The binder covers a largely hydrophobic surface of its target, a proteophosphoglycan from Pseudomonadota. A short helix and neighbouring strands supply leucine and aromatic side chains, while the surrounding loops offer prolines and exposed backbone. Charged residues lie at the edges.

Target sequence: MTAGKLSEGTLSLPSSSPGPGREPQQCGEFAIRIGRDGTWYYLNSPIGRKPLVKLFSTVLRREPDGDYWLVTPYERGRIEVEDVPFVAVEVTAEGAGPAQRLRFRTNLDDEVVADKDHPIRVLQQPGTGEPTPYIMVRDGLEARLTRPVFYELVELGESRHEDGEEQLGVWSSGQFFLLGRTDAEA

Starting minibinder, 63 residues: MDIFENYDEIIEEAEEVTEEMINDPDDDDDSENDIEVLIPLVRLLRGKGNEDRIIIKELFKRR

Backbone model:
Amino acid sequence: MTAGKLSEGTLSLPSSSPGPGREPQQCGEFAIRIGRDGTWYYLNSPIGRKPLVKLFSTVLRREPDGDYWLVTPYERGRIEVEDVPFVAVEVTAEGAGPAQRLRFRTNLDDEVVADKDHPIRVLQQPGTGEPTPYIMVRDGLEARLTRPVFYELVELGESRHEDGEEQLGVWSSGQFFLLGRTDAEA
Amino acid sequence: MDIFENYDEIIEEAEEVTEEMINDPDDDDDSENDIEVLIPLVRLLRGKGNEDRIIIKELFKRR
Repeated sequence: MTAGKLSEGTLSLPSSSPGPGREPQQCGEFAIRIGRDGTWYYLNSPIGRKPLVKLFSTVLRREPDGDYWLVTPYERGRIEVEDVPFVAVEVTAEGAGPAQRLRFRTNLDDEVVADKDHPIRVLQQPGTGEPTPYIMVRDGLEARLTRPVFYELVELGESRHEDGEEQLGVWSSGQFFLLGRTDAEA
Repeated sequence: MDIFENYDEIIEEAEEVTEEMINDPDDDDDSENDIEVLIPLVRLLRGKGNEDRIIIKELFKRR
């Protein structure tokens, strides 16, 4: 046993790590996909831990061109989103009439009240005409309503005759959100 | 404006989630997939080259 050998406590192995606060160095793609049911996949396997998925969602951004990215000061990477990144799985109504507040909860436990900044939007599918309802959660990131949630909106809604057409809509936060109508055009 | 708001809080939460994943593997197969996801997570939150810190941290915890 050689005393000069030194694996002893005199450390000779400090290495500098990259510092925090650097700009994103490179655009790339991650092997991450969000399915239509809100499931996140990595390398085509579901990510099973909800806290991990919630963490990824905090850095999710949608660019004006419609693409979705995970973005931090260090890295950015495009991901695939099959429809929208969230699913609204619950709605709760408080109050009545125009003062009603509709609070949605997503599959990742975000909550949002439908109002002028978080509108409900219903898209008619080309060809079939089937309604696909969405709620704006934040910054261009929407949640699709499940069918049970949409049916609850219909039950909370009311018809009104305005400008020669029949409209079905629902109140939240002083806003009347259109759910459907019978006019000839989209 | 919201891109790097609260980034320090996101990092602290990520470290907490990572610790929970390492210390509490829930399933045989899902545990393996969950750990592999730490690689893109660390790369995303701390940049390239910091994956080694996570691996070293895990090894020291097992010792």

All structures and effects on binding described here come from computation, and none from a laboratory test.

The binder's first helix runs past target P51, L52 and L55 and reaches the turn around P73. Its second helix lies across target F30, Y42, I47 and F56, with salt bridges from binder D34 to target R49 and from binder R43 to target E75. Each round makes a substitution in the incumbent, the best design so far.

## Round 1: L41F

Binder L41, in the second helix, rests against target L55 and F56. In the prediction, L41F seems not to matter for binding, and the starting design remains the incumbent.

The phenylalanine keeps both partners and reaches target L52. The binder shifts, bringing its V17 against target L55 and its N33 into a hydrogen bond with the backbone of target S45. The ring apparently fits by rearranging the interface, with no net benefit.

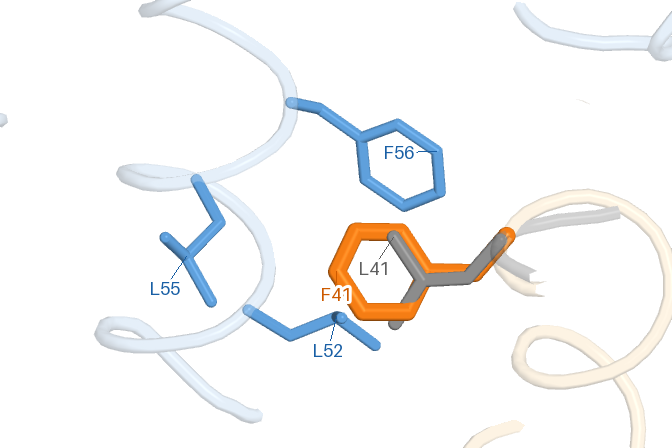
L41F beside target L52, L55 and F56, with the old side chain in gray, the new one in orange and target residues in blue. Dashes in these pictures mark polar contacts in a single prediction; only those that persist from model to model count as bonds in the text.

## Round 2: N6R

Binder N6, in the first helix, has no lasting contact with the target. By the model's reckoning, the N6R variant is about as good a binder as the incumbent, which stays.

The arginine finds no regular partner either. The pose moves and binder R43 stops packing against target E75, at no evident cost. A long, charged side chain probably adds little without something to pair with.

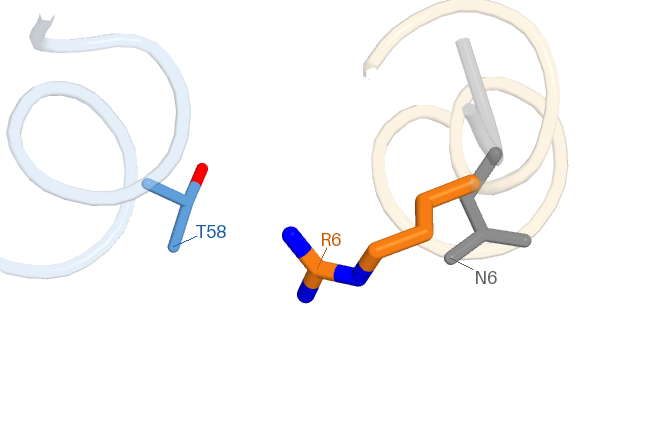
N6R, shown with target T58.

## Round 3: F4L

Binder F4, early in the first helix, lies against target P73. The F4L variant is predicted to bind about as strongly as the incumbent and is not carried forward.

Its placement on the target is uncertain, so the leucine's contacts cannot be read. Aromatic rings often stack well on proline, but this result neither shows that the ring is needed nor establishes leucine as a safe replacement.

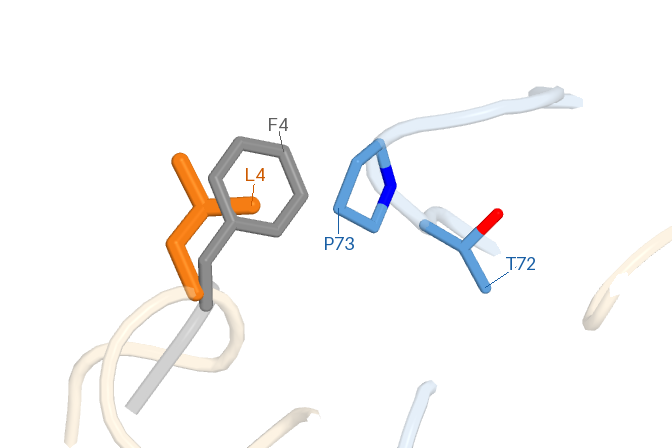
F4L, shown with target T72 and P73.

## Round 4: M21Q

Binder M21, late in the first helix, touches target R49 and L52. With M21Q, the modelled interaction is undermined, and methionine stays.

The variant has no reliable pose. Glutamine is similar in length but ends in a polar amide, which plausibly makes a poorer neighbour for a leucine and the hydrocarbon stem of an arginine.

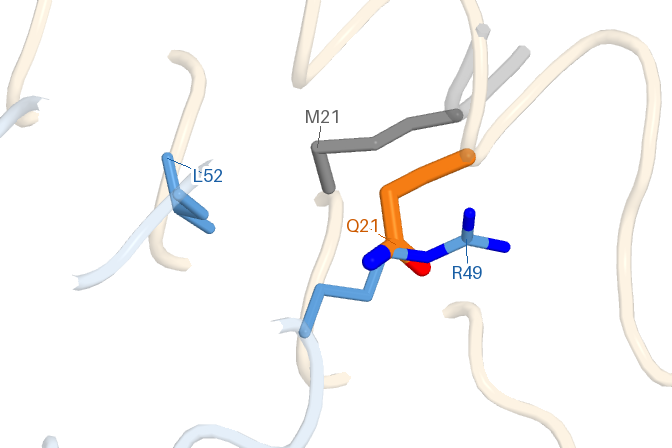
M21Q laid onto the earlier design's pose, with target R49 and L52.

## Round 5: V37A

Binder V37, in the second helix, sits among target Y42, I47, L52 and F56. Under V37A, the predicted affinity moves upward, and this variant becomes the incumbent.

Alanine keeps only Y42 and I47, and binder R43 no longer packs on target E75. However, binder N33 now meets target S45, and binder D34 lies against target G48 and hydrogen bonds to its backbone. The smaller side chain may let this end of the helix settle closer to the target loop. Alanine also favors helix formation more than branched valine does.

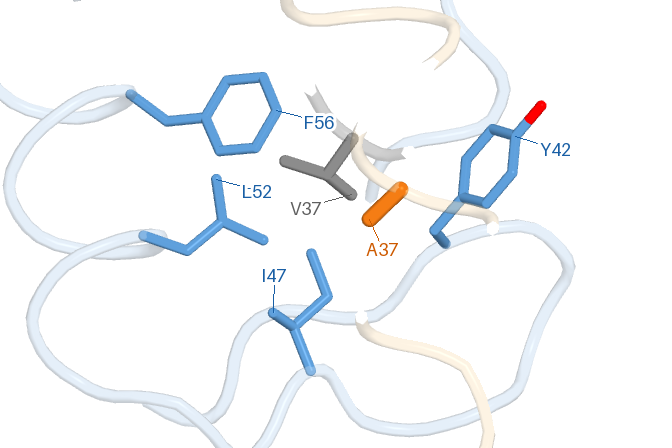
V37A among target Y42, I47, L52 and F56.

## Round 6: L41F with A37 in place

Binder L41 still rests on target L55 and F56, now a turn away from an alanine. Here L41F seems to hurt predicted binding, so leucine stays.

The ring again adds target L52, but binder I10 parts from target V59 and binder P40 from target I32. Its bulk may disturb the way the altered helix sits, trading a local contact for packing elsewhere.

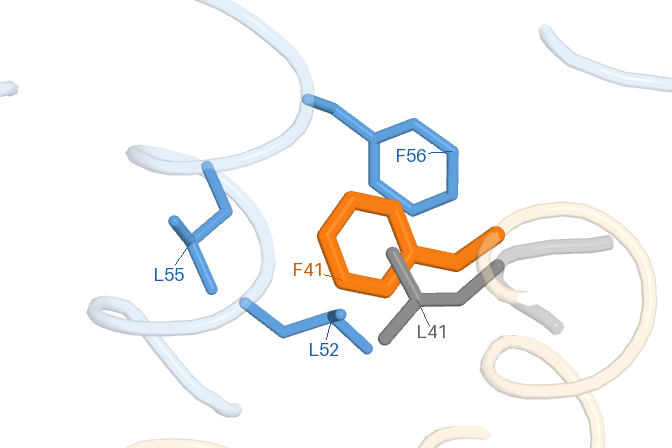
L41F in the A37 design, with target L52, L55 and F56.

## Round 7: L44D

Binder L44, toward the end of the second helix, nestles among target F30, F56, L70 and T72, and its backbone hydrogen bonds to T72. The model reckons the L44D variant a far weaker binder than the incumbent, and it is dropped.

No dependable pose emerges. Aspartate would put a short, charged group into a hydrophobic pocket, where shedding water is costly, and target E75 nearby could repel it. The size of the loss suggests that this pocket anchors the binder.

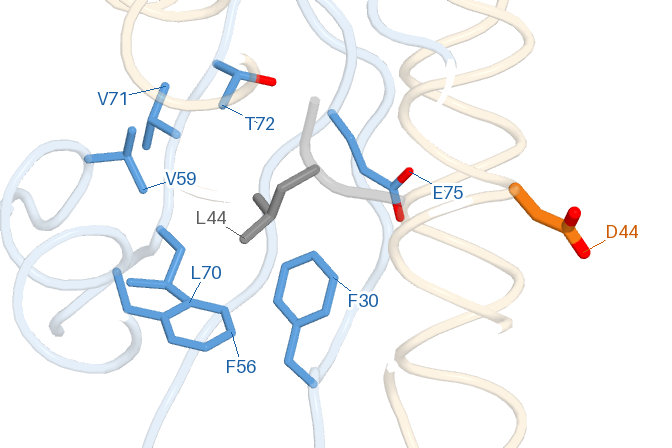
L44D laid onto the earlier design's pose, with target F30, F56, V59, L70, V71, T72 and E75.

## Round 8: I55Q

Binder I55 belongs to the third helix and makes no consistent contact with the target. The I55Q variant is expected to bind about as strongly as the incumbent, which is retained.

Glutamine also stays clear of the target, and binder I10 loses its contact with target V59 without apparent penalty. Distance from the interface probably explains why a polar residue is tolerated here.

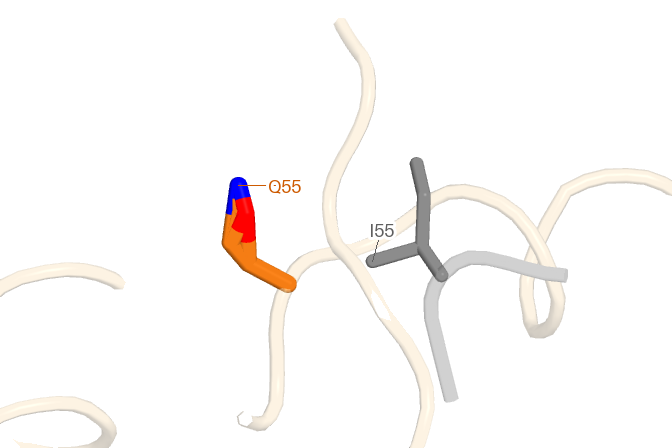
I55Q with the old binder laid onto the new pose, and no target residue near enough to draw.

## Round 9: Y7M

Binder Y7, in the first helix, lies along target T72, P73 and Y74. Owing to Y7M, the computed interaction is reinforced. The new incumbent carries V37A and Y7M.

Methionine touches the same residues. Binder R43 regains its packing on target E75, while binder I10 leaves target V59. A flexible, nonpolar chain may follow this turn more easily than a rigid ring, though the contacts alone do not explain the gain.

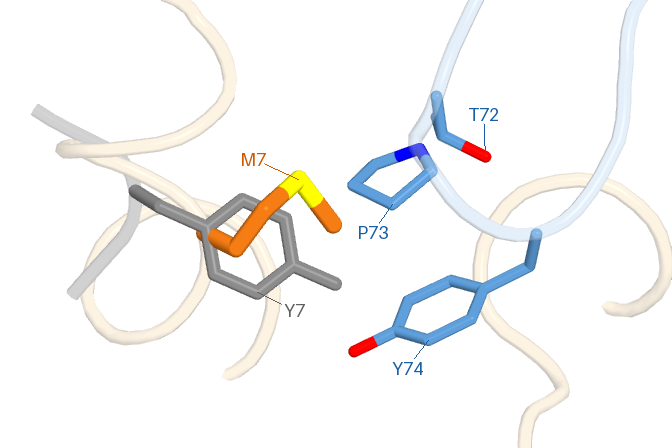
Y7M beside target T72, P73 and Y74, with the old binder laid onto the new pose.

## Round 10: L41F with A37 and M7 in place

Binder L41 continues to contact target L55 and F56. Under L41F, the modelled affinity moves downward, and the incumbent holds.

Phenylalanine once more reaches target L52, while binder P40 loses target F56. As in round 6, the larger side chain seems to come at the expense of its neighbour's packing.

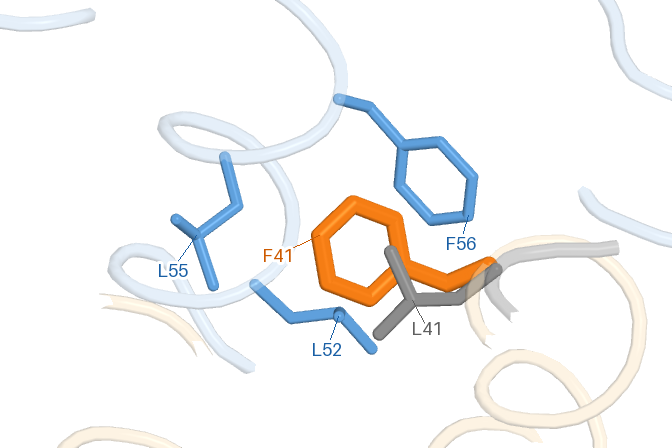
L41F in the A37 and M7 design, with target L52, L55 and F56.

## Round 11: M1Q

Binder M1, at the start of the chain, only grazes target R61. M1Q seems to make no difference to predicted binding and is not kept.

The glutamine has no stable partner, and binder N33 loses a hydrogen bond to the backbone of target Y42. The chain end is probably too loosely engaged for its side chain to matter much.

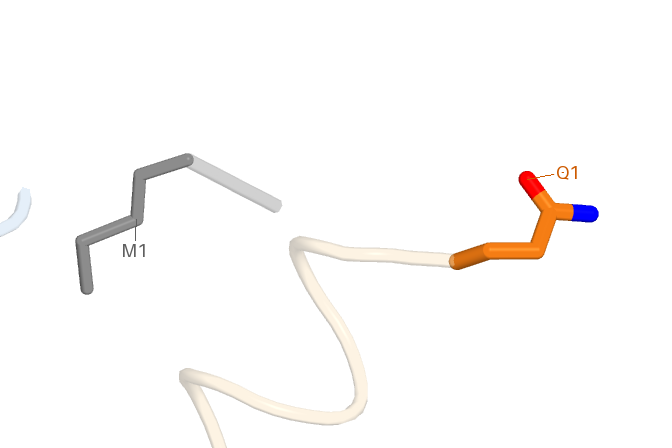
M1Q with the old binder laid onto the new pose, and no target residue within drawing range.

## Round 12: M21Y

In the current incumbent, binder M21 leans on target R49. By the model's estimate, the M21Y variant is the weaker binder, so methionine is retained.

Tyrosine also lies against R49, so the contacts leave the loss unexplained. Taken with M21Q, the result suggests that a slender, flexible, nonpolar side chain suits this spot better than an amide or a bulky ring.

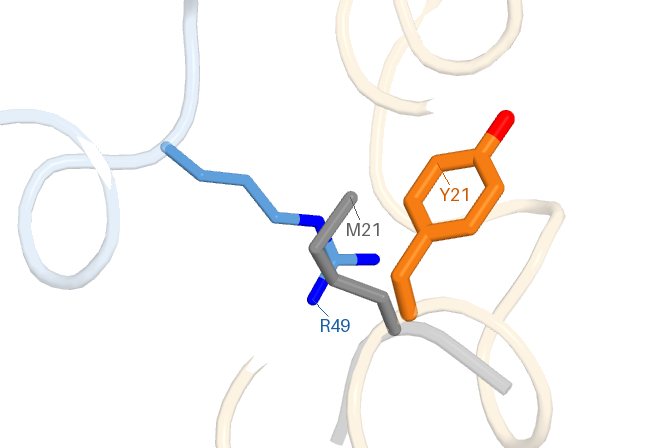
M21Y beside target R49.

## Round 13: P40L

Binder P40, within the second helix, faces target F30, I32, Y42 and F56. The P40L variant is predicted to bind far more strongly than the incumbent and takes its place, keeping V37A and Y7M.

Leucine has the same partners. Binder A37 now reaches target F56, and binder L44 meets target E75. Binder M7 gives up target T72 and Y74, and binder R43 no longer packs on E75. Leucine probably fills this aromatic hollow more fully. It also restores the backbone hydrogen bond donor that proline lacks, which may steady the helix carrying the central contacts.

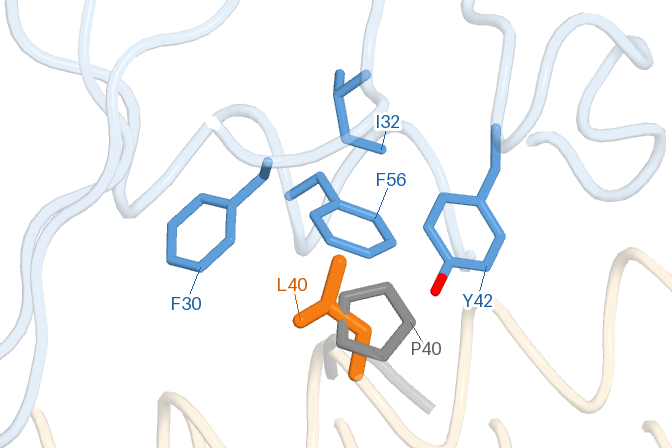
P40L among target F30, I32, Y42 and F56, with the old binder laid onto the new pose.

## Round 14: R46H

Binder R46, late in the second helix, just brushes target Y74. With R46H, the predicted interaction is undermined, and arginine stays.

Histidine touches Y74 just as lightly, and binder I3 loses contact with target V59. These changes offer no clear explanation. Arginine's charge or greater helix propensity may matter more than its direct contact.

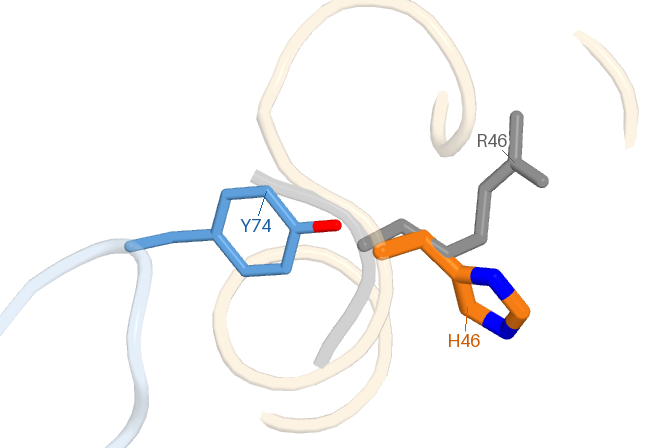
R46H beside target Y74.

## Round 15: L41F with A37, M7 and L40 in place

Binder L41, now next to another leucine, still lies on target L55 and F56. Under L41F, the predicted affinity hardly moves, and the incumbent is unchanged.

This time the ring extends to target V59 rather than L52. Binder I10 gains target T58, and binder A14 gains target L55. The helix containing L40 may accommodate the bulk better than its immediate predecessors, but the added contacts bring no computed advantage.

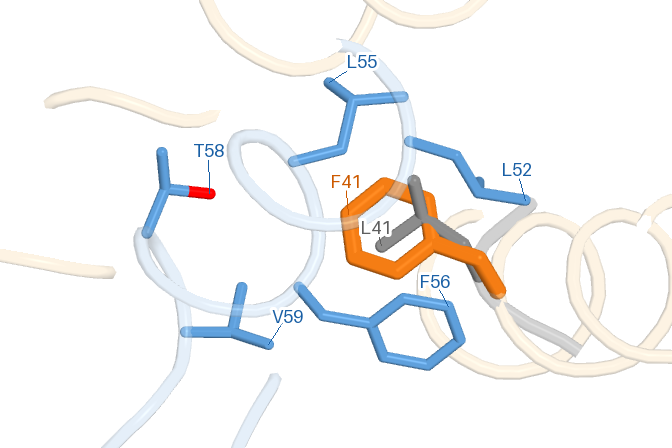
L41F in the L40 design, with target L52, L55, F56, T58 and V59.

## What the target wants

The best design carries Y7M, V37A and P40L. It is predicted to bind far better than the starting design, with a confidently modelled interface.

Final sequence: MDIFENMDEIIEEAEEVTEEMINDPDDDDDSENDIEALILLVRLLRGKGNEDRIIIKELFKRR

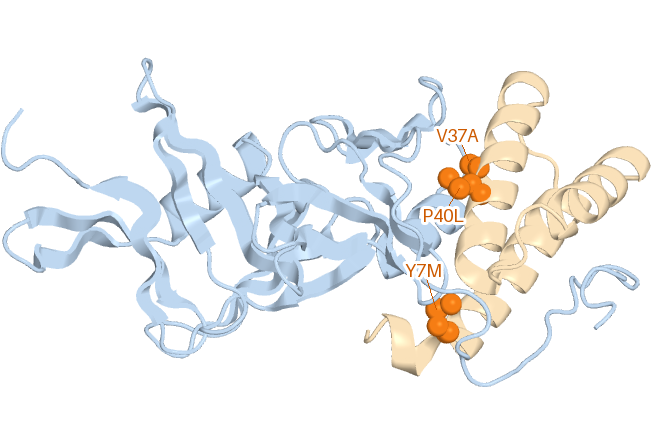
The final complex, with the target in pale blue, the binder in pale orange and the side chains that differ from the start as orange spheres.

The predictions favor a hydrophobic face on the binder's second helix, with each side chain sized to its site. Position 40 suits leucine against target F30, I32, Y42 and F56, and position 44 suits leucine against target F30 and L70. Position 37 does better with a small alanine beside target Y42, I47 and F56. Leucine suffices at position 41, over target L55 and F56, where phenylalanine is neutral or harmful depending on the surrounding design.

On the first helix, the predictions favor methionine at position 7, by target P73, and at position 21, by target R49. Binder F4 adds packing on target T72 and P73, and binder V17 on target P51, L52 and L55. At the rim, binder D24, N33 and D34 hydrogen bond to the target between Y42 and R49, and binder R43 pairs with target E75, though none of these polar residues is tested by substitution.

Above all, the predictions argue against aspartate at binder position 44 and proline at 40. They also disfavor glutamine or tyrosine at 21 and histidine at 46, while the substitutions tried at 1, 6 and 55 change little. Extra contacts are a poor guide on this surface, where the fit of the central helix appears to matter more.